# Designing a minibinder against Leptospira TsaE

The target is TsaE, the tRNA threonylcarbamoyladenosine biosynthesis protein from Leptospira, or possibly one domain of it. TsaE is a bacterial ATPase that helps make a widely conserved tRNA modification.

Target sequence: MIKNFVSVPLGKIKPILSALNQNIDNLLSEKKFPCILFSGDLGAGKTTFIRKWMDSRDSGELVNSPTFALHNLYDLNDIPVHHFDLYRIKDISELFELGFDEIWGKEGISLIEWWEIAESMLPKEGRLYLNIEHDTLETRNYTLETSA

The starting binder is an 89-residue helical minibinder.

Starting binder sequence: MLTEMEKIVLKFVEKLGDYKEKLEEIKKEIEKDVNEENKKKVDKVAQDFFDAIDDFFKKYGKELSDENLDLILYNRDSTVKVVWELWKQ

Structure prediction before any mutation:
Amino acid sequence: MIKNFVSVPLGKIKPILSALNQNIDNLLSEKKFPCILFSGDLGAGKTTFIRKWMDSRDSGELVNSPTFALHNLYDLNDIPVHHFDLYRIKDISELFELGFDEIWGKEGISLIEWWEIAESMLPKEGRLYLNIEHDTLETRNYTLETSA
Amino acid sequence: MLTEMEKIVLKFVEKLGDYKEKLEEIKKEIEKDVNEENKKKVDKVAQDFFDAIDDFFKKYGKELSDENLDLILYNRDSTVKVVWELWKQ
């Protein structure tokens, strides 16, 4: 399933958030633990989208890029939200040493930026791909892709 | 008129650009001769760059607007692309 949101003003992302939340909630109801995989253009707003997504779920958490640990943990009404930013990972063996494979697909909701280095460790089921691309200075194109 | 936080962010963005320039210089050296010392230079600059990011977010992360965060991450990721390119050498 692929859903496209074209020429979306930066402040008007509720339709994308709604579509994402519907897929997340469906997976959680099936006892599957989603991995949301972020990609797209530099500076298109992946981390700030995550801020807005957390706000849409009334988390109260302040979202930033994960620091040295590569991993931030937030509480979403008793559901753990794991936010990963893998930009500094040189070799996939580092991820096994950190134990991230014990989280992905096994508990909570995982939001993963720069996920491509970790492709082979990710569960085959429960993946949601969110691509964010520039359109104009004030608009973006979003693509939400789900595995059947 | 720039706020104090905006001045801090712009100075940090300049610092990130300095790391990118250093990496681009090493890239030119590696294109001429791939050797252990040049690979060690990449790792050192990359580590200093990562440490600078960690220090900035530790001190100012909770005060970053969406716009300032996006600006920092654009410049971070632009530099990360050069790091990844050099790591593949």

Structures and binding effects alike are model predictions here, and experiments could disagree with them.

In the starting model, helices 2 and 3 of the binder and the loop between them cover the target site. On helix 2, Phe50 rests against target Tyr87 and Arg88, while Asp43 and Asp54 form salt bridges with target Lys90 and Arg88. On helix 3, Asp66 pairs with target Arg51, Arg76 pairs with target Asp85, and Asp77 hydrogen-bonds to target Trp114. Trp84 hydrogen-bonds to the backbone of target Tyr87, and Leu69, Leu73 and Tyr74 add contacts around target Leu42, Gly43, Thr47 and Arg51. This design is the first baseline.

## Phe50→Val, Asp70→Thr and Arg76→Val

Phe50→Val, Asp70→Thr and Arg76→Val in the binder: likely a far poorer binder than the baseline. The model no longer places this mutant reliably, so its new contacts cannot be read. In the baseline, Phe50 on helix 2 covers target Tyr87 and Arg88. On helix 3, Asp70 hydrogen-bonds to target Thr48, and Arg76 forms a salt bridge with target Asp85. Valine cannot make that salt bridge, which may contribute, but the three mutations cannot be separated. The baseline stays.

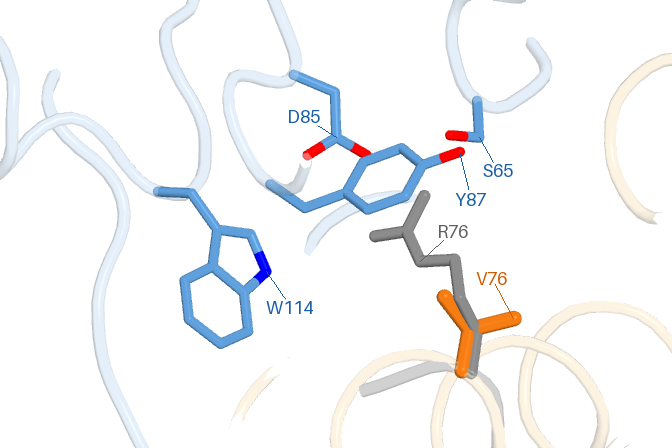
Arg76→Val, with the old side chain in gray, the new one in orange and target residues Ser65, Asp85, Tyr87 and Trp114 in blue, laid onto the earlier pose. The close-ups each come from a single predicted structure, whose polar contacts are dashed; the text follows the consensus of the predictions, so the two can differ.

## Asp54→Glu, Leu69→Val and Trp87→Glu

The effect of Asp54→Glu, Leu69→Val and Trp87→Glu on binding is predicted to be strongly detrimental. Again there is no reliable placement. Before the change, Asp54 on helix 2 pairs with target Arg88 and touches Phe68. Leu69 on helix 3 sits against target Thr47 and Arg51, and Trp87, near the end of that helix, lies on target Arg88 and Lys90. Glutamate at 54 keeps the negative charge, so charge loss is not the issue there. The smaller valine and the loss of the Trp87 ring are plausible contributors, though neither is isolated. The baseline is unchanged.

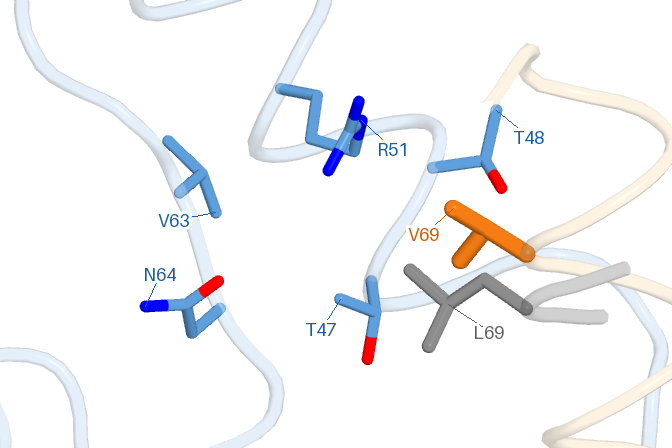
Leu69→Val, drawn with target residues Thr47, Thr48, Arg51, Val63 and Asn64.

## Lys62→Ser and Val80→Ala

Once Lys62→Ser and Val80→Ala are made, the interaction with the target is predicted to be strengthened. Lys62, in the loop before helix 3, gives up its contact with target Leu62, and Ser62 makes no lasting one. Ala80 on helix 3 still touches target Tyr87 and Trp114, as Val80 did. Elsewhere, Phe49 gains target Tyr87, while Phe57 and Leu73 gain target Phe68. Asp54 loses Phe68, and the backbone hydrogen bonds from Gly61 to target Asn64 and from Leu64 to target Arg51 disappear. The smaller alanine may let the helix settle slightly differently, but the pair cannot be split. Both mutations carry forward into the new baseline.

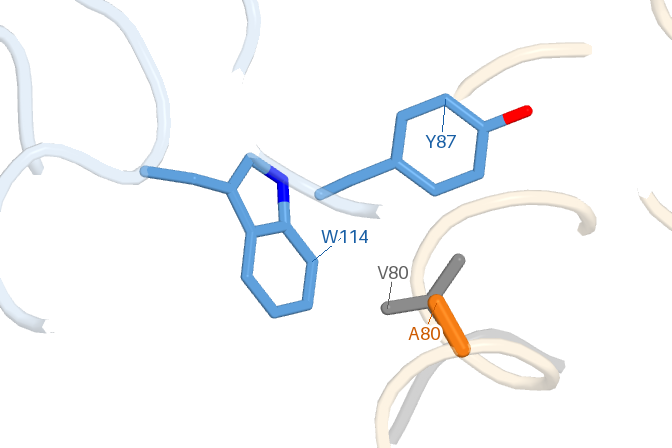
Val80→Ala, drawn with target residues Tyr87 and Trp114.

## Leu69→Phe

Leu69→Phe in the binder: likely a poorer binder than the baseline. In the current baseline, Leu69 on helix 3 touches target Thr48 and Phe68. Phe69 instead reaches Thr47, Pro66 and Phe68, and neighboring Ile72 gains Phe68. The cost is the hydrogen bond between Asp77 and target Trp114. This mutation stands alone, so the drop belongs to it. The bulkier ring may fit less well here even though it finds more partners. The baseline keeps Leu69.

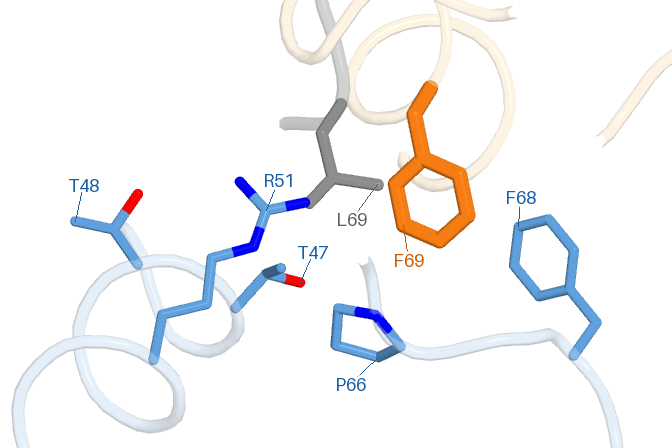
Leu69→Phe, drawn with target residues Thr47, Thr48, Arg51, Pro66 and Phe68.

## Gly61→Leu and Arg76→Thr

The effect of Gly61→Leu and Arg76→Thr on binding is predicted to be strongly detrimental. Gly61, in the loop after helix 2, has only a marginal contact with target Pro66, and Leu61 has no steady one. On helix 3, Thr76 still touches target Tyr87 but loses the salt bridge with target Asp85. Asp54 gains Phe68 and Leu73 loses it. Uncharged threonine leaves Asp85 without its partner, a likely part of the problem, although the loop mutation may also matter. Neither is kept.

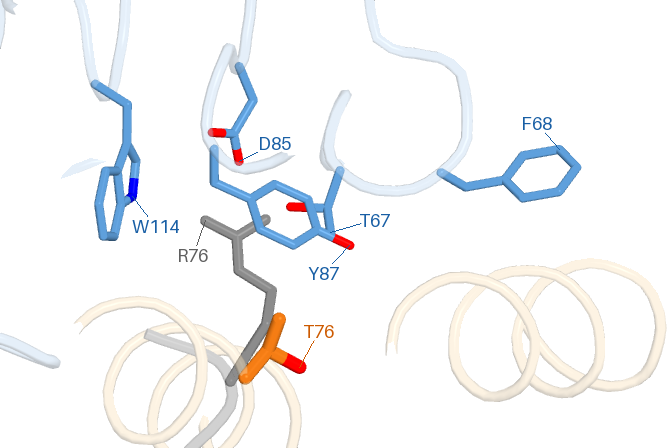
Arg76→Thr, drawn with target residues Thr67, Phe68, Asp85, Tyr87 and Trp114.

## Ile53→Val and Asp70→Glu

Once Ile53→Val and Asp70→Glu are made, the interaction with the target is predicted to be preserved much as in the baseline. Ile53 on helix 2 grazes target Tyr87 and Arg88, and Val53 grazes only Tyr87. On helix 3, Asp70 has slight contacts with target Gly43, Gly45 and Thr48. Glu70 sits firmly against Gly45 and Thr48, and its side chain hydrogen-bonds to both the side chain and the backbone of Thr48. Its extra length probably helps it reach, yet the added contacts bring no predicted gain in this pairing. The baseline keeps Ile53 and Asp70.

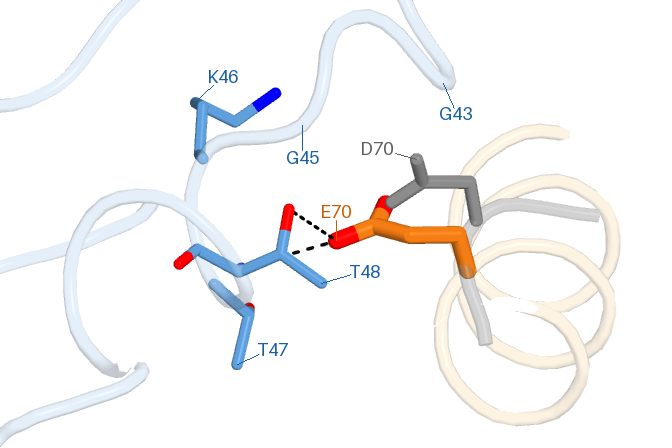
Asp70→Glu, drawn with target residues Gly43, Gly45, Lys46, Thr47 and Thr48.

## Trp84→His

Trp84→His in the binder: likely a better binder than the baseline. Trp84 on helix 3 hydrogen-bonds to the backbone of target Tyr87 and lies against Tyr87, Trp114 and Ile117. His84 keeps the hydrogen bond and the contact with Trp114, but gives up the other two. Lys81 gains target Leu42, while Leu73 loses Phe68. Histidine is a smaller aromatic side chain that can still hydrogen-bond, which fits what is retained. The contacts do not explain why the prediction improves. This single mutation joins the baseline.

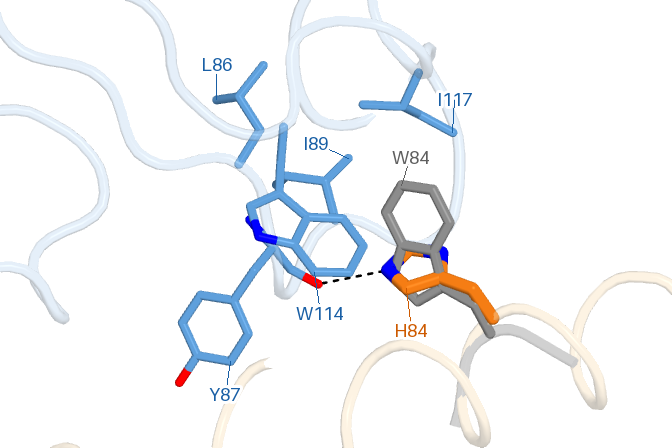
Trp84→His, drawn with target residues Leu86, Tyr87, Ile89, Trp114 and Ile117.

## Asp54→Met, Phe57→His and Ala80→Gly

The effect of Asp54→Met, Phe57→His and Ala80→Gly on binding is predicted to be detrimental. On helix 2, Met54 loses the salt bridge with target Arg88 and the contact with Phe68. His57 keeps Phe68 but drops Pro66. On helix 3, Gly80 has little left of the contact with Trp114. Leu69, Ile72 and Leu73 all gain Phe68, while Trp87 loses Arg88. Uncharged methionine cannot replace the aspartate's salt bridge, one likely factor among three mutations. The baseline stands.

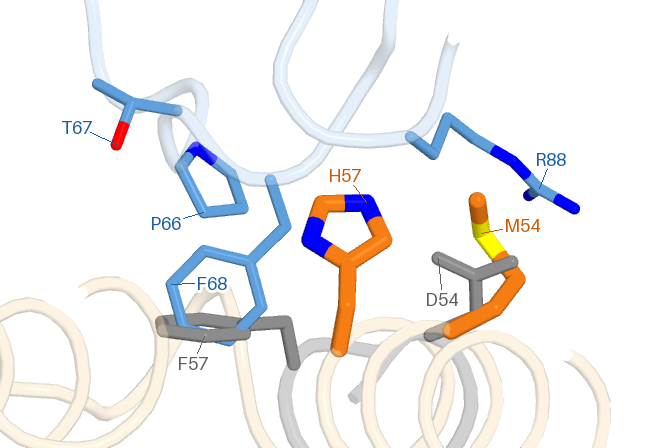
Phe57→His and Asp54→Met, drawn with target residues Pro66, Thr67, Phe68 and Arg88.

## Asp77→Ala and Lys81→Val

Once Asp77→Ala and Lys81→Val are made, the interaction with the target is predicted to be severely undermined. The mutant has no dependable placement. In the baseline, Asp77 on helix 3 hydrogen-bonds to target Trp114 and touches both it and Leu42, and Lys81, one turn further on, also lies against Leu42. Alanine's side chain cannot hydrogen-bond, so losing the link to Trp114 may be part of the cause. The share due to Lys81 is unknown. Both original residues remain.

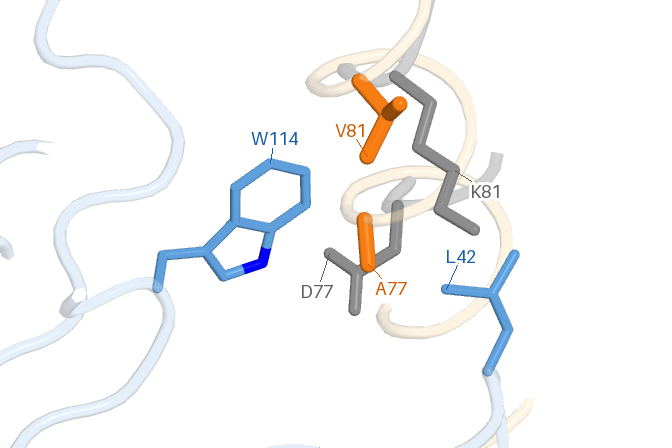
Asp77→Ala and Lys81→Val, laid onto the earlier pose with target residues Leu42 and Trp114.

## Phe50→Tyr and Arg76→Ser

Phe50→Tyr and Arg76→Ser in the binder: likely a far poorer binder than the baseline. No trustworthy pose emerges. Phe50 covers target Tyr87 and Arg88, and Arg76 pairs with target Asp85 while touching Tyr87. Tyrosine keeps the ring but adds a polar hydroxyl, whereas serine loses the positive charge that Asp85 pairs with. The second loss is the easier one to rationalize, but the mutations came together. Neither is adopted.

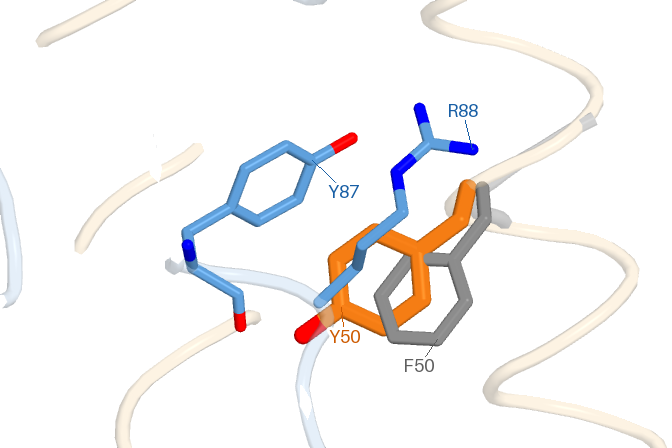
Phe50→Tyr, laid onto the earlier pose with target residues Tyr87 and Arg88.

## Val9→Ala

The effect of Val9→Ala on binding is predicted to be neutral. Position 9 is on helix 1 and has no steady contact with the target before or after. The only listed change is that Arg76 gains target Thr67. Trimming a side chain away from the interface would be expected to matter little. The baseline keeps Val9.

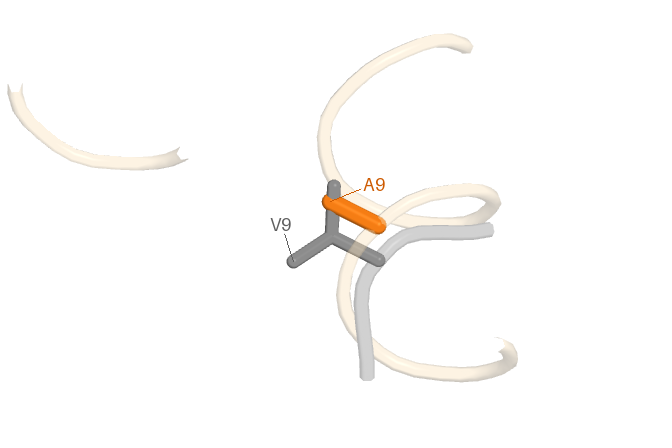
Val9→Ala, with no target residue close enough to be drawn.

## Asp43→Gly and Asp54→Leu

Once Asp43→Gly and Asp54→Leu are made, the interaction with the target is predicted to be severely undermined. Both residues are on helix 2. Gly43 loses the salt bridge with target Lys90. Leu54 keeps Phe68 but loses the salt bridge with Arg88. Phe57 gains target Ser65, and the Leu64 backbone regains a hydrogen bond to Arg51, while Phe49 loses Tyr87 and Lys81 loses Leu42. Removing two negative charges that face positive target residues is a plausible reason, though their shares are unclear. The baseline retains both aspartates.

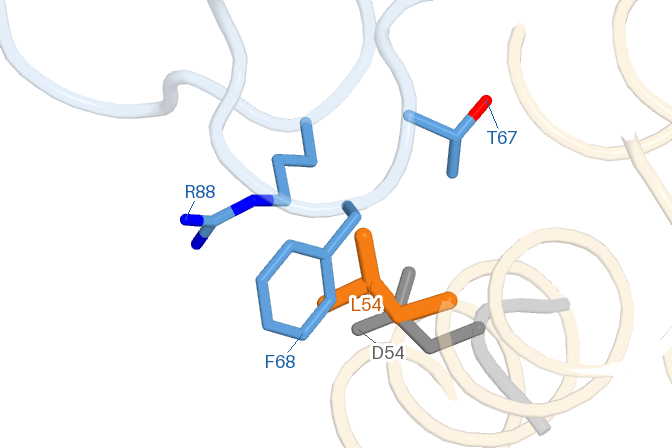
Asp54→Leu, drawn with target residues Thr67, Phe68 and Arg88.

## Phe50→Tyr and Ala80→Leu

Phe50→Tyr and Ala80→Leu in the binder: likely a far poorer binder than the baseline. The model finds no reliable placement. Phe50 sits on target Tyr87 and Arg88, and Ala80 on helix 3 touches target Trp114. Leucine is considerably larger than alanine and may crowd Trp114, but the tyrosine could be equally responsible. The baseline is unchanged.

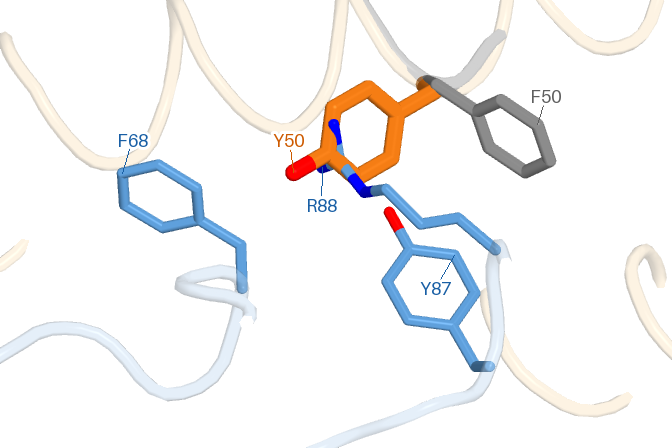
Phe50→Tyr, laid onto the earlier pose with target residues Phe68, Tyr87 and Arg88.

## Phe50→Met, Asp66→Glu and Asp77→Phe

The effect of Phe50→Met, Asp66→Glu and Asp77→Phe on binding is predicted to be strongly detrimental. Once more, the new contacts cannot be read. The baseline has Phe50 on target Tyr87 and Arg88, Asp66 at the start of helix 3 in a salt bridge with Arg51 and touching Thr48, and Asp77 hydrogen-bonded to Trp114. Glutamate preserves the charge at 66, but phenylalanine's side chain cannot hydrogen-bond at 77. That loss may contribute, without being singled out. All three original residues stay.

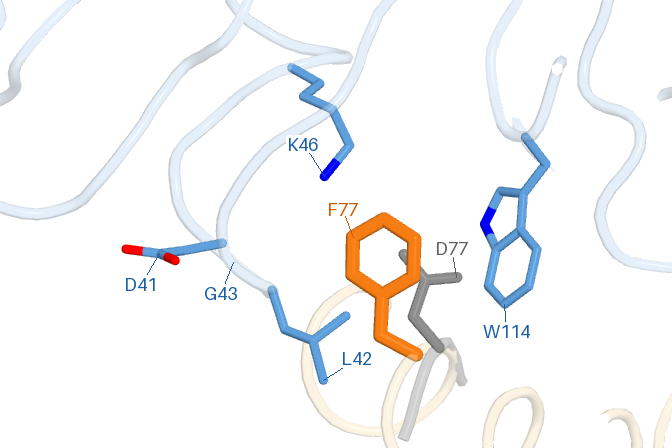
Asp77→Phe, laid onto the earlier pose with target residues Asp41, Leu42, Gly43, Lys46 and Trp114.

## Phe56→Ala, Phe57→Gly and Asp70→Glu

Once Phe56→Ala, Phe57→Gly and Asp70→Glu are made, the interaction with the target is predicted to be strengthened. On helix 2, position 56 has no steady target contact in either form. Phe57 touches target Pro66 and Phe68, while Gly57 only skims Thr67 and Phe68. On helix 3, Glu70 again holds Gly45 and Thr48, with hydrogen bonds to the side chain and backbone of Thr48. The Gly61 backbone gains a hydrogen bond to Thr67, and Leu64 and Leu69 gain Phe68, while Asp77 loses Leu42. Removing the bulky ring at 57 may make room for those neighbors, but the gain belongs to the set. All three mutations enter the baseline.

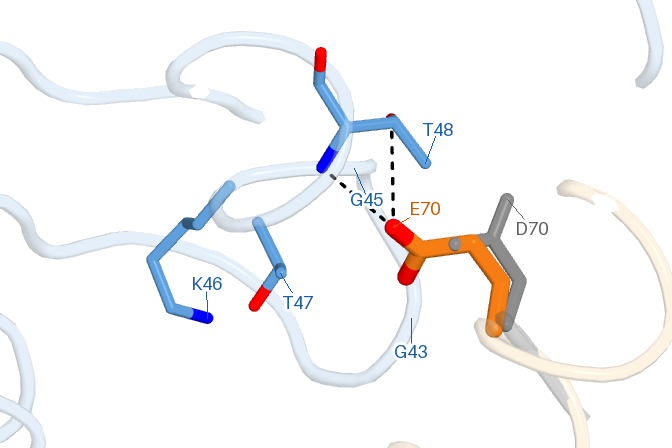
Asp70→Glu, drawn with target residues Gly43, Gly45, Lys46, Thr47 and Thr48.

## Tyr74→Gln, Arg76→Ile and His84→Ile

Tyr74→Gln, Arg76→Ile and His84→Ile in the binder: likely a far poorer binder than the baseline. The mutant has no dependable pose. All three residues are on helix 3: Tyr74 lies on target Leu42 and Gly43, Arg76 pairs with Asp85, and His84 hydrogen-bonds to the backbone of Tyr87. Isoleucine can neither carry the charge at 76 nor make the side-chain hydrogen bond at 84. Those losses plausibly add up, although their shares, and that of Tyr74, are unknown. The baseline stays as it was.

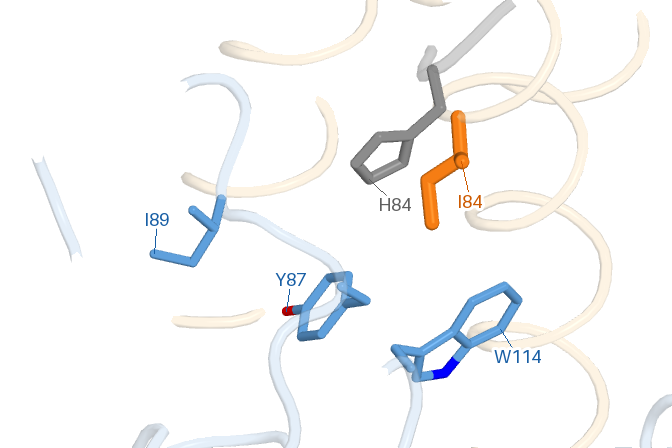
His84→Ile, drawn with target residues Tyr87, Ile89 and Trp114.

## The final design

The best design carries Phe56→Ala, Phe57→Gly, Lys62→Ser, Asp70→Glu, Val80→Ala and Trp84→His. It is predicted to bind far better than the starting design, with a confidently modelled interface.

Final binder sequence: MLTEMEKIVLKFVEKLGDYKEKLEEIKKEIEKDVNEENKKKVDKVAQDFFDAIDDAGKKYGSELSDENLELILYNRDSTAKVVHELWKQ

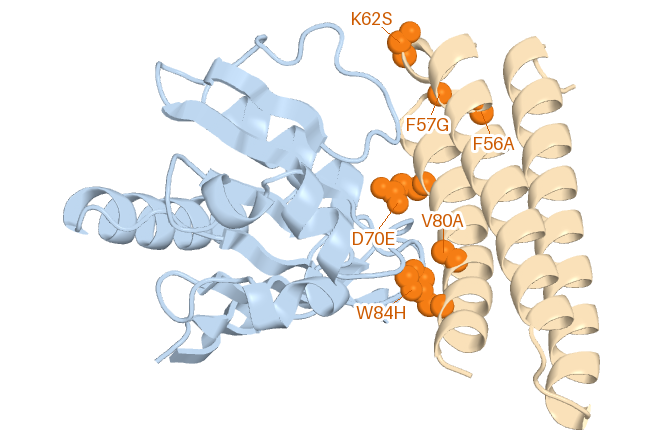
The whole final complex, with the target in pale blue, the binder in pale orange and the side chains that differ from the start as orange spheres.

## What this target wants from a binder

The predictions favor matching the target's charges. Arg76 faces target Asp85, and valine, threonine, serine and isoleucine there all appear in much poorer mutants, always with other mutations. Acidic residues at 43 and 54 suit target Lys90 and Arg88. Asp54 is the safer choice, since even glutamate appears only in a failed combination.

Phe50 is best left alone: valine, tyrosine and methionine all coincide with large predicted losses, though never in isolation. Leucine suits position 69, where phenylalanine alone is predicted to be worse. Asp77, with its hydrogen bond to Trp114, also looks worth keeping.

At position 84, the predictions favor histidine over tryptophan, a result that does stand alone. At 80, alanine appears in a favorable pair, while glycine and leucine appear in poorer combinations. Glutamate at 70 holds Thr48 well, but it is neutral in one combination and part of a gain in another, so extra contacts alone do not guarantee improvement. Bulk at 56 and 57 seems dispensable, at least alongside Glu70.

What to avoid, then, is removing charged partners, disturbing Phe50, or adding bulk at 69. Testing the grouped mutations one at a time would show which of these lessons truly hold.